# Editing a nanobody against an IPT/TIG domain-containing protein

The target was an IPT/TIG domain-containing protein from Gemmatimonadota, possibly just one domain of it.

Target sequence: MRRLGVLLLIGVLGACSDEGPVAGAGTLTATLTSPAGAEGAAVLTLFGDGLGAITAVGETEVHARTGDSSTRVVLVHPTGGSLSFAVAVADTTSPPTWVLEDVAGPDDVLRGDLSGYGVEFAR

Starting nanobody, numbered sequentially along the chain: QVQLVESGGSLVQPGGSLRLSCAASGRTSDISFVGWFRQAPGKEREFVAAIRWDTGKANYADSAKGRFTLSRDNTKNTVYLQMNSLKPDDTAVYYCAAAVNPKYSFNRRRADYWGQGTQVTVSS

In silico complex, binder last:
């Protein structure tokens, strides 16, 4: 029973569901693209219909404030590193619009120039 | 290079409507997003709405949702912001902005391209 349950979960979840660009609800992982490498914190705003739960990824702490059609997200890395989070969306083929507001390095100093910074979404 | 030219800003009474236009020219095939930001006197520039170039899907800030509609005319490389039920709080300079990298939407401090702005004033 337990062995079959684990196999069924792995076989069903891992293999079969999403073969192509079919619109549907799911979770995207968002990662800050930083030309400086390691960062300490970032602030961004996400915009889109059907934005759901914002959850932590890896060592990144996540704090979110959800409005009617937007979500303000604060990311903090306790020691400096890659900033990532997960977001539930209504359609994984249509990532949210985002505005990157600020980035601070591991020393808690704001980056003055955000050239080359962005956010990458992946399934 | 991409050039953006806004038009349509005007003085209007509360409850009124305006349509802003943003005409894009140059290497417009590189555009991934076009959006509108606004800046009121003494405030930071804030996001209003953006449209994905490939899908035509628009997203709106909370302050705009339900009152503003963003659309694109692909044949003219022009984006329209229809603003209805205008309030004094909508008074601002409205800027068109474009992102050309598919990984970017917008960076508040630097978009890839900005227009020069068009003034909207809502006053009785």
């Amino acid at each position: 029973m337990r062995r079959l349950g684990v196999l069924l979960l792995i076989g069903v979840l891992g293999a079969c569901s999403d073969e192509g660009p079919v619109a549907g609800a799911g979770t995207l992982t968002a990662t800050l693209t930083s030309p400086a490498g390691a960062e300490g914190a970032a602030v961004l705003t996400l915009f889109g219909d059907g934005l759901g739960a914002i959850t932590a990824v890896g060592e990144t702490e996540v704090h979110a404030r959800t409005g009617d059609s937007s979500t303000r997200v604060v990311l903090v890395h306790p020691t400096g590193g890659s900033l990532s989070f997960a977001v539930a969306v209504a359609d994984t083929t249509s990532p949210p619009t985002w505005v990157l507001e600020d980035v601070a390095g591991p020393d808690d100093v704001l980056r003055g120039d955000l050239s080359g910074y962005g956010v990458e979404f992946a399934r | 290079q991409v050039q953006l030219v806004e038009s349509g800003g005007s003085l209007v009474q509360p409850g009124g409507s305006l349509r802003l236009s943003c005409a894009a020219s140059g290497r417009t095939s590189d555009i991934s997003f076009v959006g509108w930001f606004r800046q009121a006197p003494g405030k930071e520039r804030e996001f209003v709405a953006a449209i994905r170039w490939d899908t035509g899907k628009a997203n709106y800030a909370d302050s705009a949702k339900g009152r503003f509609t963003l659309s694109r005319d692909n044949t003219k490389n022009t984006v329209y912001l229809q603003m209805n039920s205008l309030k004094p709080d909508d008074t601002a300079v409205y800027y068109c902005a474009a992102a050309v990298n598919p990984k970017y939407s917008f960076n508040r401090r630097r978009a890839d391209y900005w227009g020069q702005g068009t003034q909207v004033t809502v006053s009785s």

All structures and binding effects here were computed, and none were measured.

## Round 1: F33A, N101D, R110K

The binder's F33, in CDR1, grazed target T97. In CDR3, N101 had no stable contact, while R110 formed a salt bridge with target D113 and a hydrogen bond with S115.

Introducing these edits decreased predicted affinity, so the starting design remained the baseline. No reliable pose emerged, and the loss could not be assigned to any one edit.

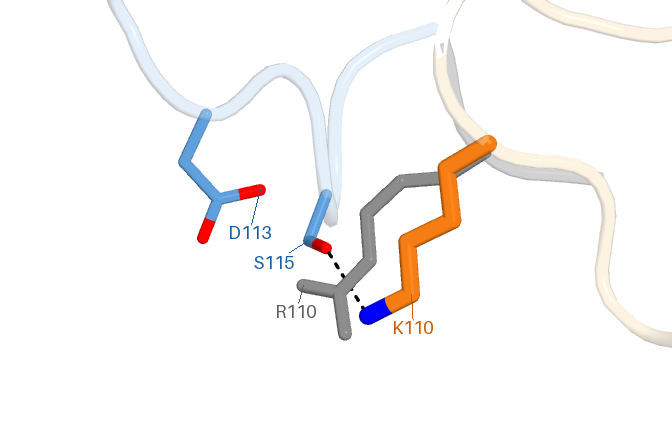
R110K beside target D113 and S115, with the old side chain in gray, the new one in orange and target residues in blue. In every panel, a dashed line is a polar contact in that particular model; some don't hold up in repeat predictions, and the text doesn't count them.

## Round 2: R108L

R108, in CDR3, formed salt bridges with target E101 and D102 and hydrogen-bonded to the backbones of L100 and E101.

With R108L, the binder was expected to bind far less tightly, and its position became uncertain. Leucine cannot pair with acidic residues, and this version of the binder may have depended on that pairing.

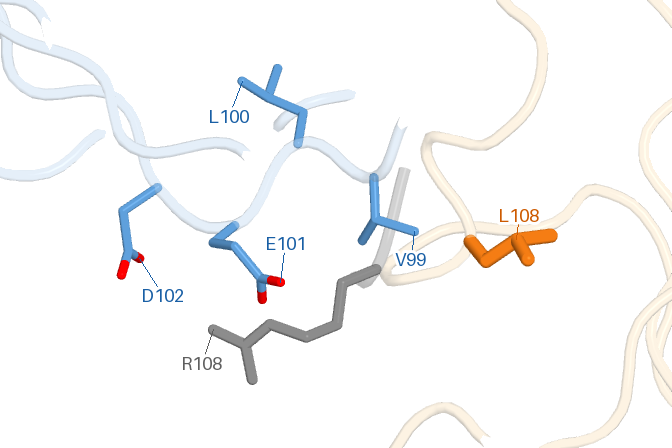
R108L with target V99, L100, E101 and D102.

## Round 3: R110K

This edit, now on its own, replaced the arginine that reached target D113 and S115.

After R110K, the binder showed a large predicted loss in affinity and had no dependable pose. Lysine keeps the charge but has fewer hydrogen-bond donors, which perhaps mattered while this position engaged both partners.

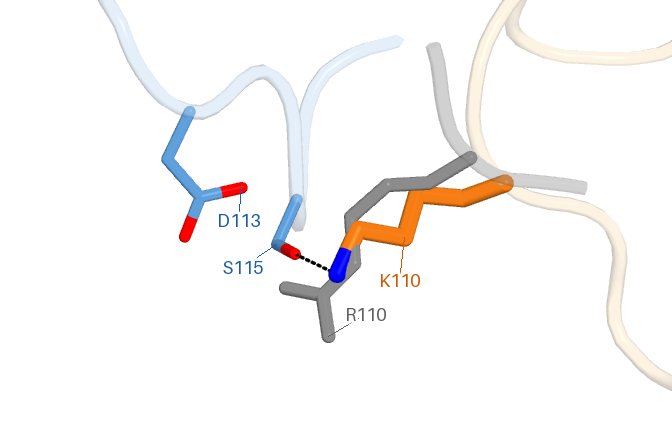
R110K with target D113 and S115.

## Round 4: P102K

The binder's P102 sat in CDR3 without a lasting target contact.

In the P102K variant, the modelled hold on the target was much weaker, with no clear placement. Contacts did not explain this, but proline restricts the backbone and may have helped shape the loop.

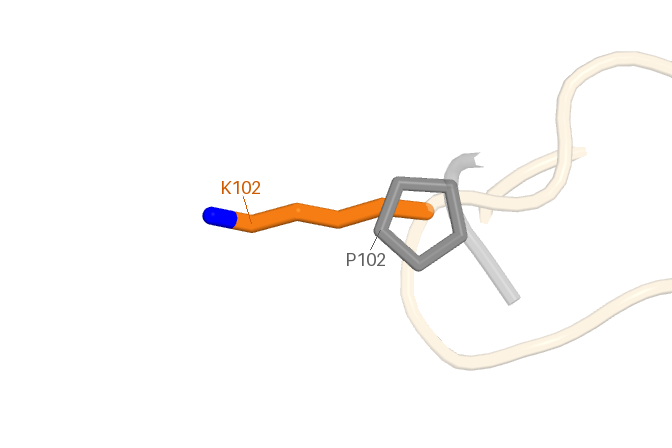
P102K, with no target residue close enough to draw.

## Round 5: F33H, R52V, S105V

F33 brushed target T97, and R52 in CDR2 brushed T93, S94 and P95. S105 in CDR3 lay against target T97 and W98, hydrogen-bonding to W98.

Introducing the three edits sharply decreased predicted affinity and left the pose unresolved. Valine lacks serine's hydroxyl and branches near the backbone, a possible problem at such a close contact, though the other edits could also have been responsible.

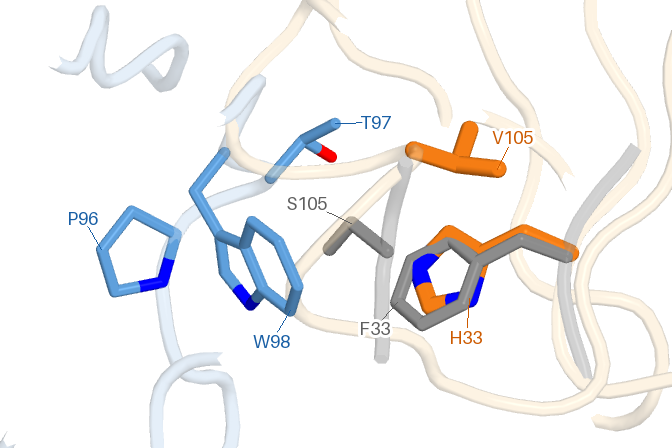
S105V and F33H overlaid on the earlier pose, near target P96, T97 and W98.

## Round 6: A111I

The binder's A111, in CDR3, made no consistent contact with the target.

With A111I, the binder was expected to bind much less tightly, and no trustworthy complex emerged. There was no lost contact to blame, so any effect probably ran through the surrounding loop.

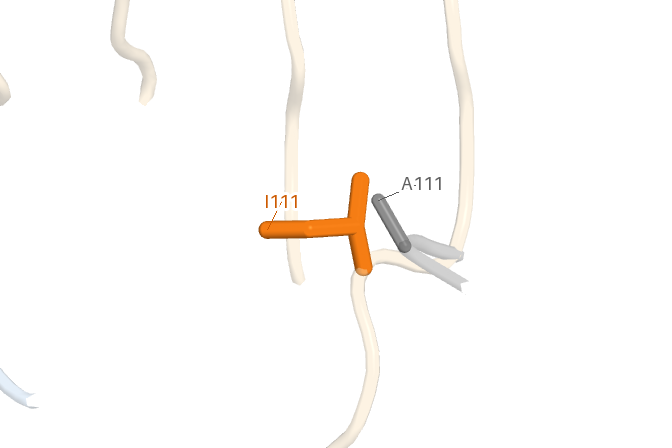
A111I overlaid on the earlier pose, with no target residue close enough to draw.

## Round 7: S105Y, N107D, R109Q

S105 sat against target T97 and W98. Further along CDR3, N107 touched target L114 and hydrogen-bonded to its backbone. R109 also touched L114, formed a salt bridge with target D102 and bonded to the backbone of target R111.

After these edits, predicted affinity fell far below the baseline, with no convincing pose. Added bulk at 105 and a more negative loop facing acidic target residues were both plausible causes.

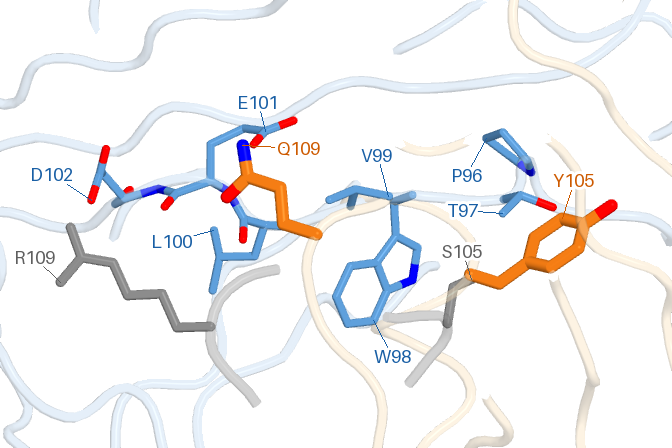
R109Q and S105Y overlaid on the earlier pose, along target P96 to D102.

## Round 8: F33E, R108L, A111I

F33 only skimmed target T97, R108 paired with target E101 and D102, and A111 had no steady partner.

In this variant, the predicted hold on the target was far stronger, and it became the baseline with all three edits.

E33 rested against target T97 and hydrogen-bonded to it. L108 kept the backbone bond to target L100 and settled against V99 and E101, while I111 still had no steady partner. Elsewhere, the binder's K57 gained a salt bridge with target D49, and R109 traded its bond to the target R111 backbone for one to the E101 backbone.

R108L and A111I had each hurt alone, so the gain depended on the combination. E33 may have anchored a pose in which leucine's nonpolar contact paid off, but F33E was never tested alone.

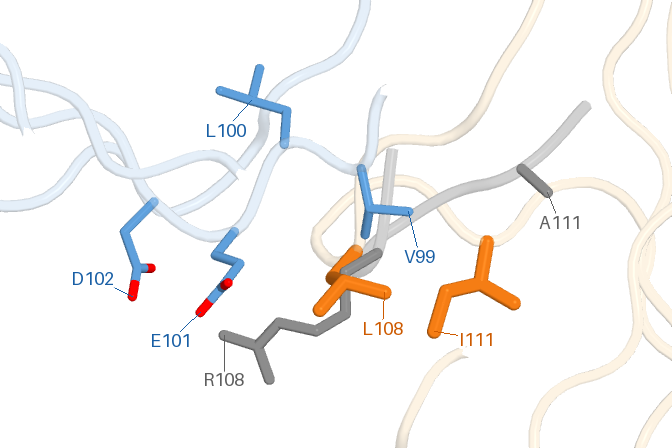
R108L and A111I with target V99, L100, E101 and D102.

## Round 9: R109E

R109 formed a salt bridge with target D102, bonded to the E101 backbone and leaned on L114.

Introducing R109E greatly decreased predicted affinity, and the binder could no longer be placed reliably. The edit put a negative charge beside two target acids, probably turning attraction into repulsion.

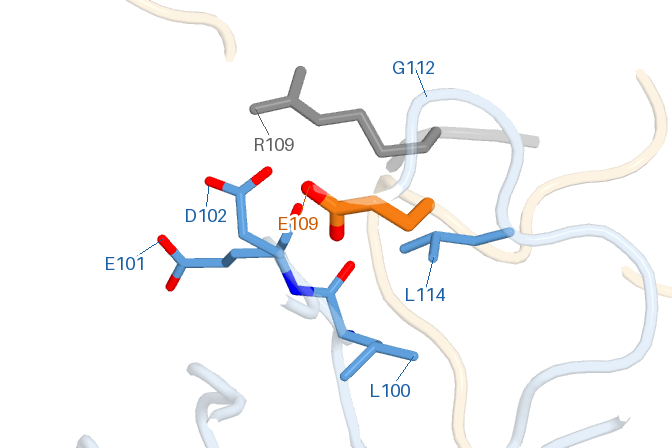
R109E overlaid on the earlier pose, near target E101, D102 and L114.

## Round 10: Y104W

In the baseline, Y104 of CDR3 made only glancing contact with target W98.

With Y104W, the binder was expected to bind about as tightly, and the edit was not kept. Tryptophan spread across target T33, W98, Y117 and G118. The site apparently had room for a larger ring, but the extra contact brought no clear benefit.

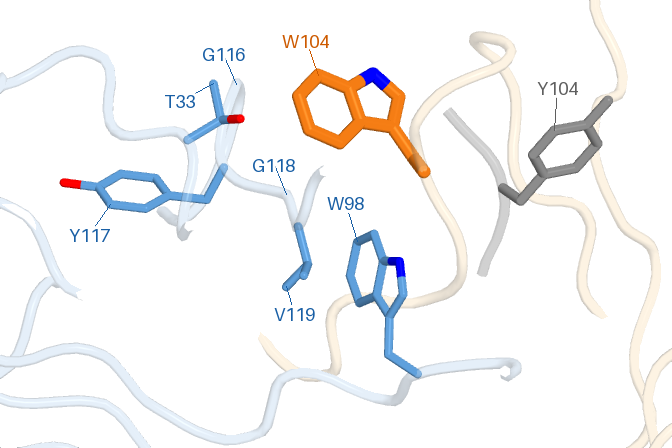
Y104W with target T33, W98, Y117 and G118.

## Round 11: R110K

By now R110 simply rested against target S115, without its original salt bridge to D113.

After R110K, the binder showed a predicted gain in affinity, and this variant became the baseline. Lysine only brushed target L114 and S115, so new contacts did not explain the gain. The same edit had been costly in round 3; presumably arginine became replaceable once its polar bonds were gone.

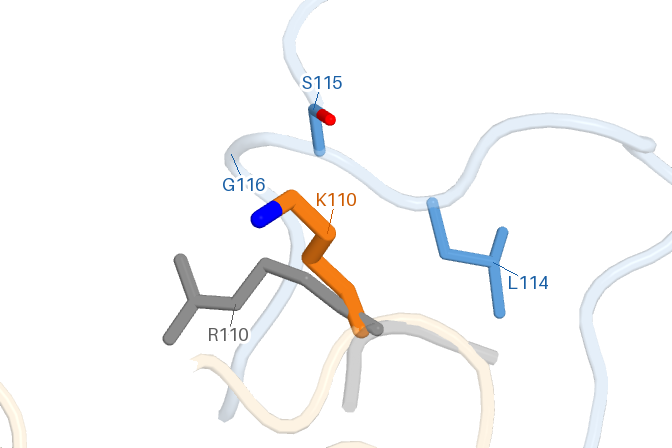
R110K with target L114, S115 and G116.

## Round 12: E33D, Y104I, N107Q

E33 hydrogen-bonded to target T97, and Y104 grazed P95 and W98. N107 lay against target L114 and bonded to the backbones of L114 and Y117.

In this variant, the computed hold on the target was much weaker. D33 lost steady contact, probably because aspartate is one carbon shorter. I104 touched target W98, Q107 kept the asparagine's contacts, and R109 regained its bond to the target R111 backbone. Suspicion therefore fell on positions 33 and 104, though this round could not separate the edits.

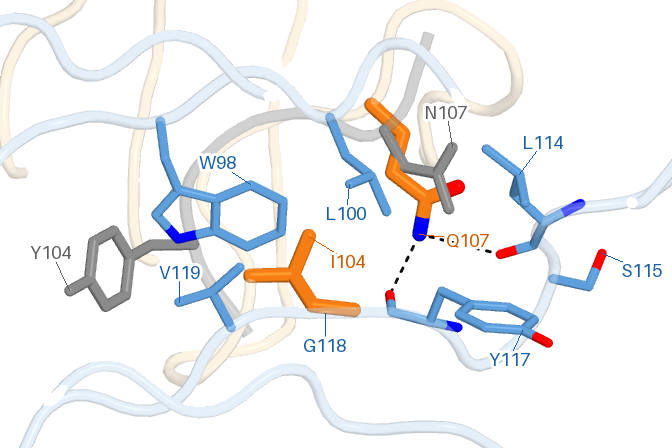
N107Q and Y104I with target W98, L114 and Y117.

## Round 13: L108F

L108 nestled against target V99 and E101 and shared a backbone hydrogen bond with L100.

Introducing L108F decreased predicted affinity. Phenylalanine kept the same partners, so the contacts offered no explanation. Its rigid ring may have fitted less comfortably than leucine.

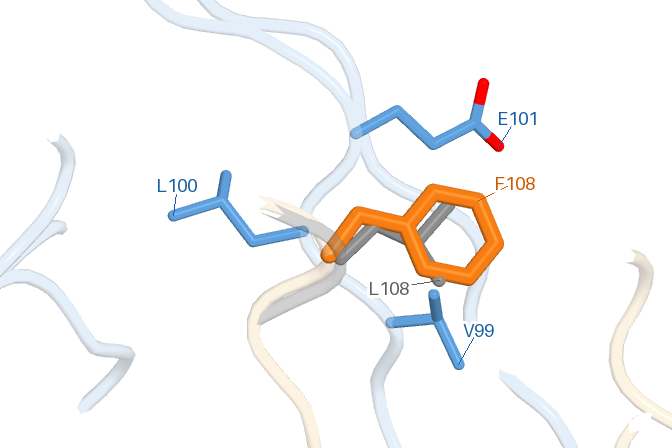
L108F with target V99, L100 and E101.

## Round 14: E33H, S105M, F106W

E33 bonded to target T97, and S105 sat against T97 and W98, bonding to the W98 backbone. F106, in CDR3, covered target T97 and V99 and made backbone-to-backbone hydrogen bonds with W98 and L100.

With these edits, the binder was expected to bind far less tightly, and no credible pose remained. Enlarging two neighbors may have crowded the backbone pairing, although losing E33 could also have contributed.

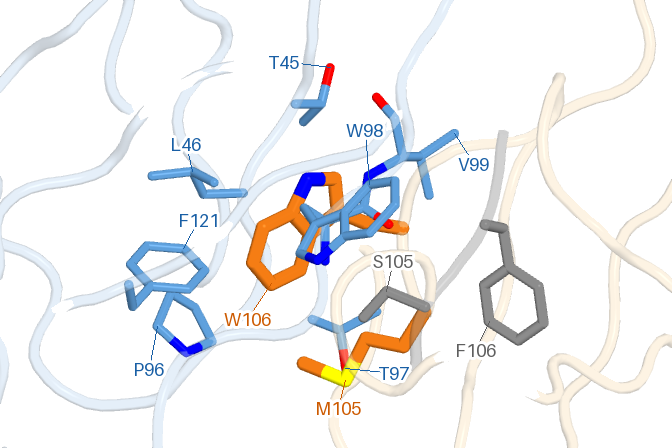
F106W and S105M overlaid on the earlier pose, near target T97, W98 and V99.

## Round 15: Y104I

This edit alone replaced the tyrosine that lightly touched target P95 and W98.

After Y104I, the binder showed a large predicted loss in affinity. Isoleucine just reached target W98 and Y117, while the binder's E33 and N59 gained contact with T97. Those changes did not account for the drop. Since tryptophan was tolerated, an aromatic ring may have supported the loop in a way that branched isoleucine could not.

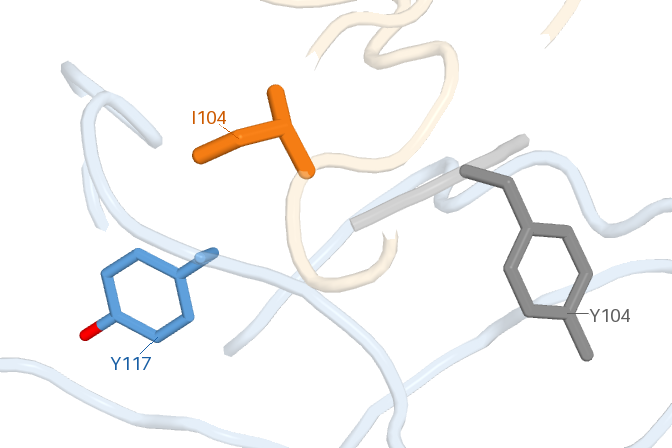
Y104I near target Y117, with the old binder overlaid on the new pose.

## Round 16: S105F

S105 fitted against target T97 and W98 and hydrogen-bonded to the W98 backbone.

In the S105F variant, the predicted hold on the target was far weaker. The ring reached target W98, L100, Y117 and G118, and E33 gained contact with T97, but the hydrogen bond at 105 disappeared. N107 also lost its bond to the target Y117 backbone, and framework residue D62 lost contact with target G67 and the S70 backbone. The bulk likely shifted the binder at the expense of its polar contacts.

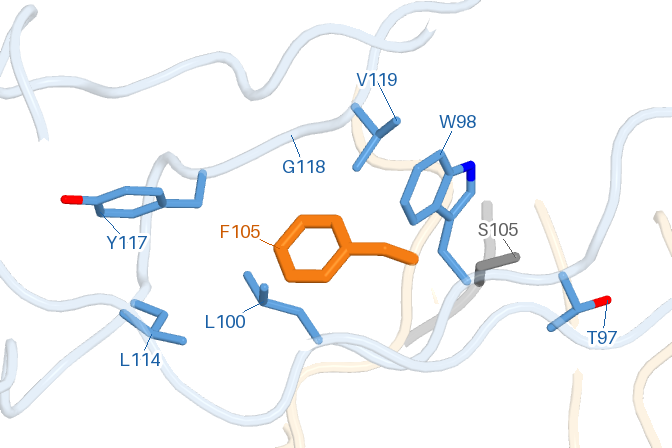
S105F with target T97, W98, L100, Y117 and G118.

## Round 17: F106I, R109T, K110Q

F106 covered target T97 and V99 and paired with the W98 and L100 backbones. R109 engaged target E101, D102 and L114, while K110 skimmed L114 and S115.

Introducing these edits steeply decreased predicted affinity and left no reliable pose. Losing the D102 salt bridge was a plausible cause, but an aromatic ring and a second positive charge went with it.

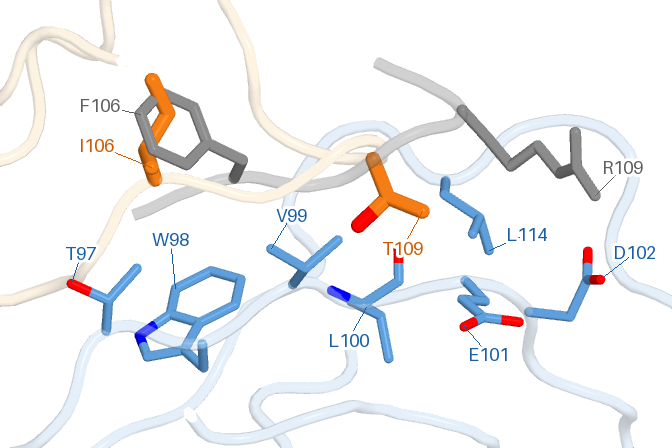
R109T and F106I overlaid on the earlier pose, near target T97, V99, D102 and L114.

## The best design

The best design came from round 11 and carried F33E, R108L, R110K and A111I. It had a confidently modelled interface and was predicted to bind far more tightly than the start.

Final sequence: QVQLVESGGSLVQPGGSLRLSCAASGRTSDISEVGWFRQAPGKEREFVAAIRWDTGKANYADSAKGRFTLSRDNTKNTVYLQMNSLKPDDTAVYYCAAAVNPKYSFNLRKIDYWGQGTQVTVSS

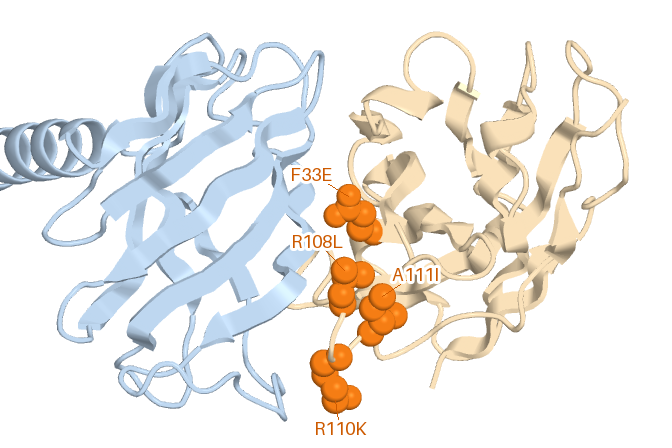
The final complex, with the target in pale blue, the binder in pale orange and the changed side chains as orange spheres.

## What this target wants from a binder

The predictions favored a CDR3 lying along target T97 to D102, with F106 and L108 pairing backbone to backbone. Around that pairing, they favored a small serine at 105, an aromatic at 104, leucine over phenylalanine at 108, and arginine at 109 facing target D102. N107 bonded to the target's L114 and Y117 backbones, and glutamate at 33 reached T97.

A second patch was never edited, so its preferences remained untested. There, the binder's F37 and F47 covered target V99, and its F47, N59 and A61 met the target's own F47. K57 and K65 paired with target D49, while Y60 and D62 hydrogen-bonded to the target's D68 to S70 stretch.

The predictions argued against bulk at 105, negative charge at 109, isoleucine at 104 and, in the starting design, lysine in place of P102. They also favored judging edits in context: R108L, A111I and R110K each lowered predicted affinity alone in the starting design, yet all three ended up in the best one.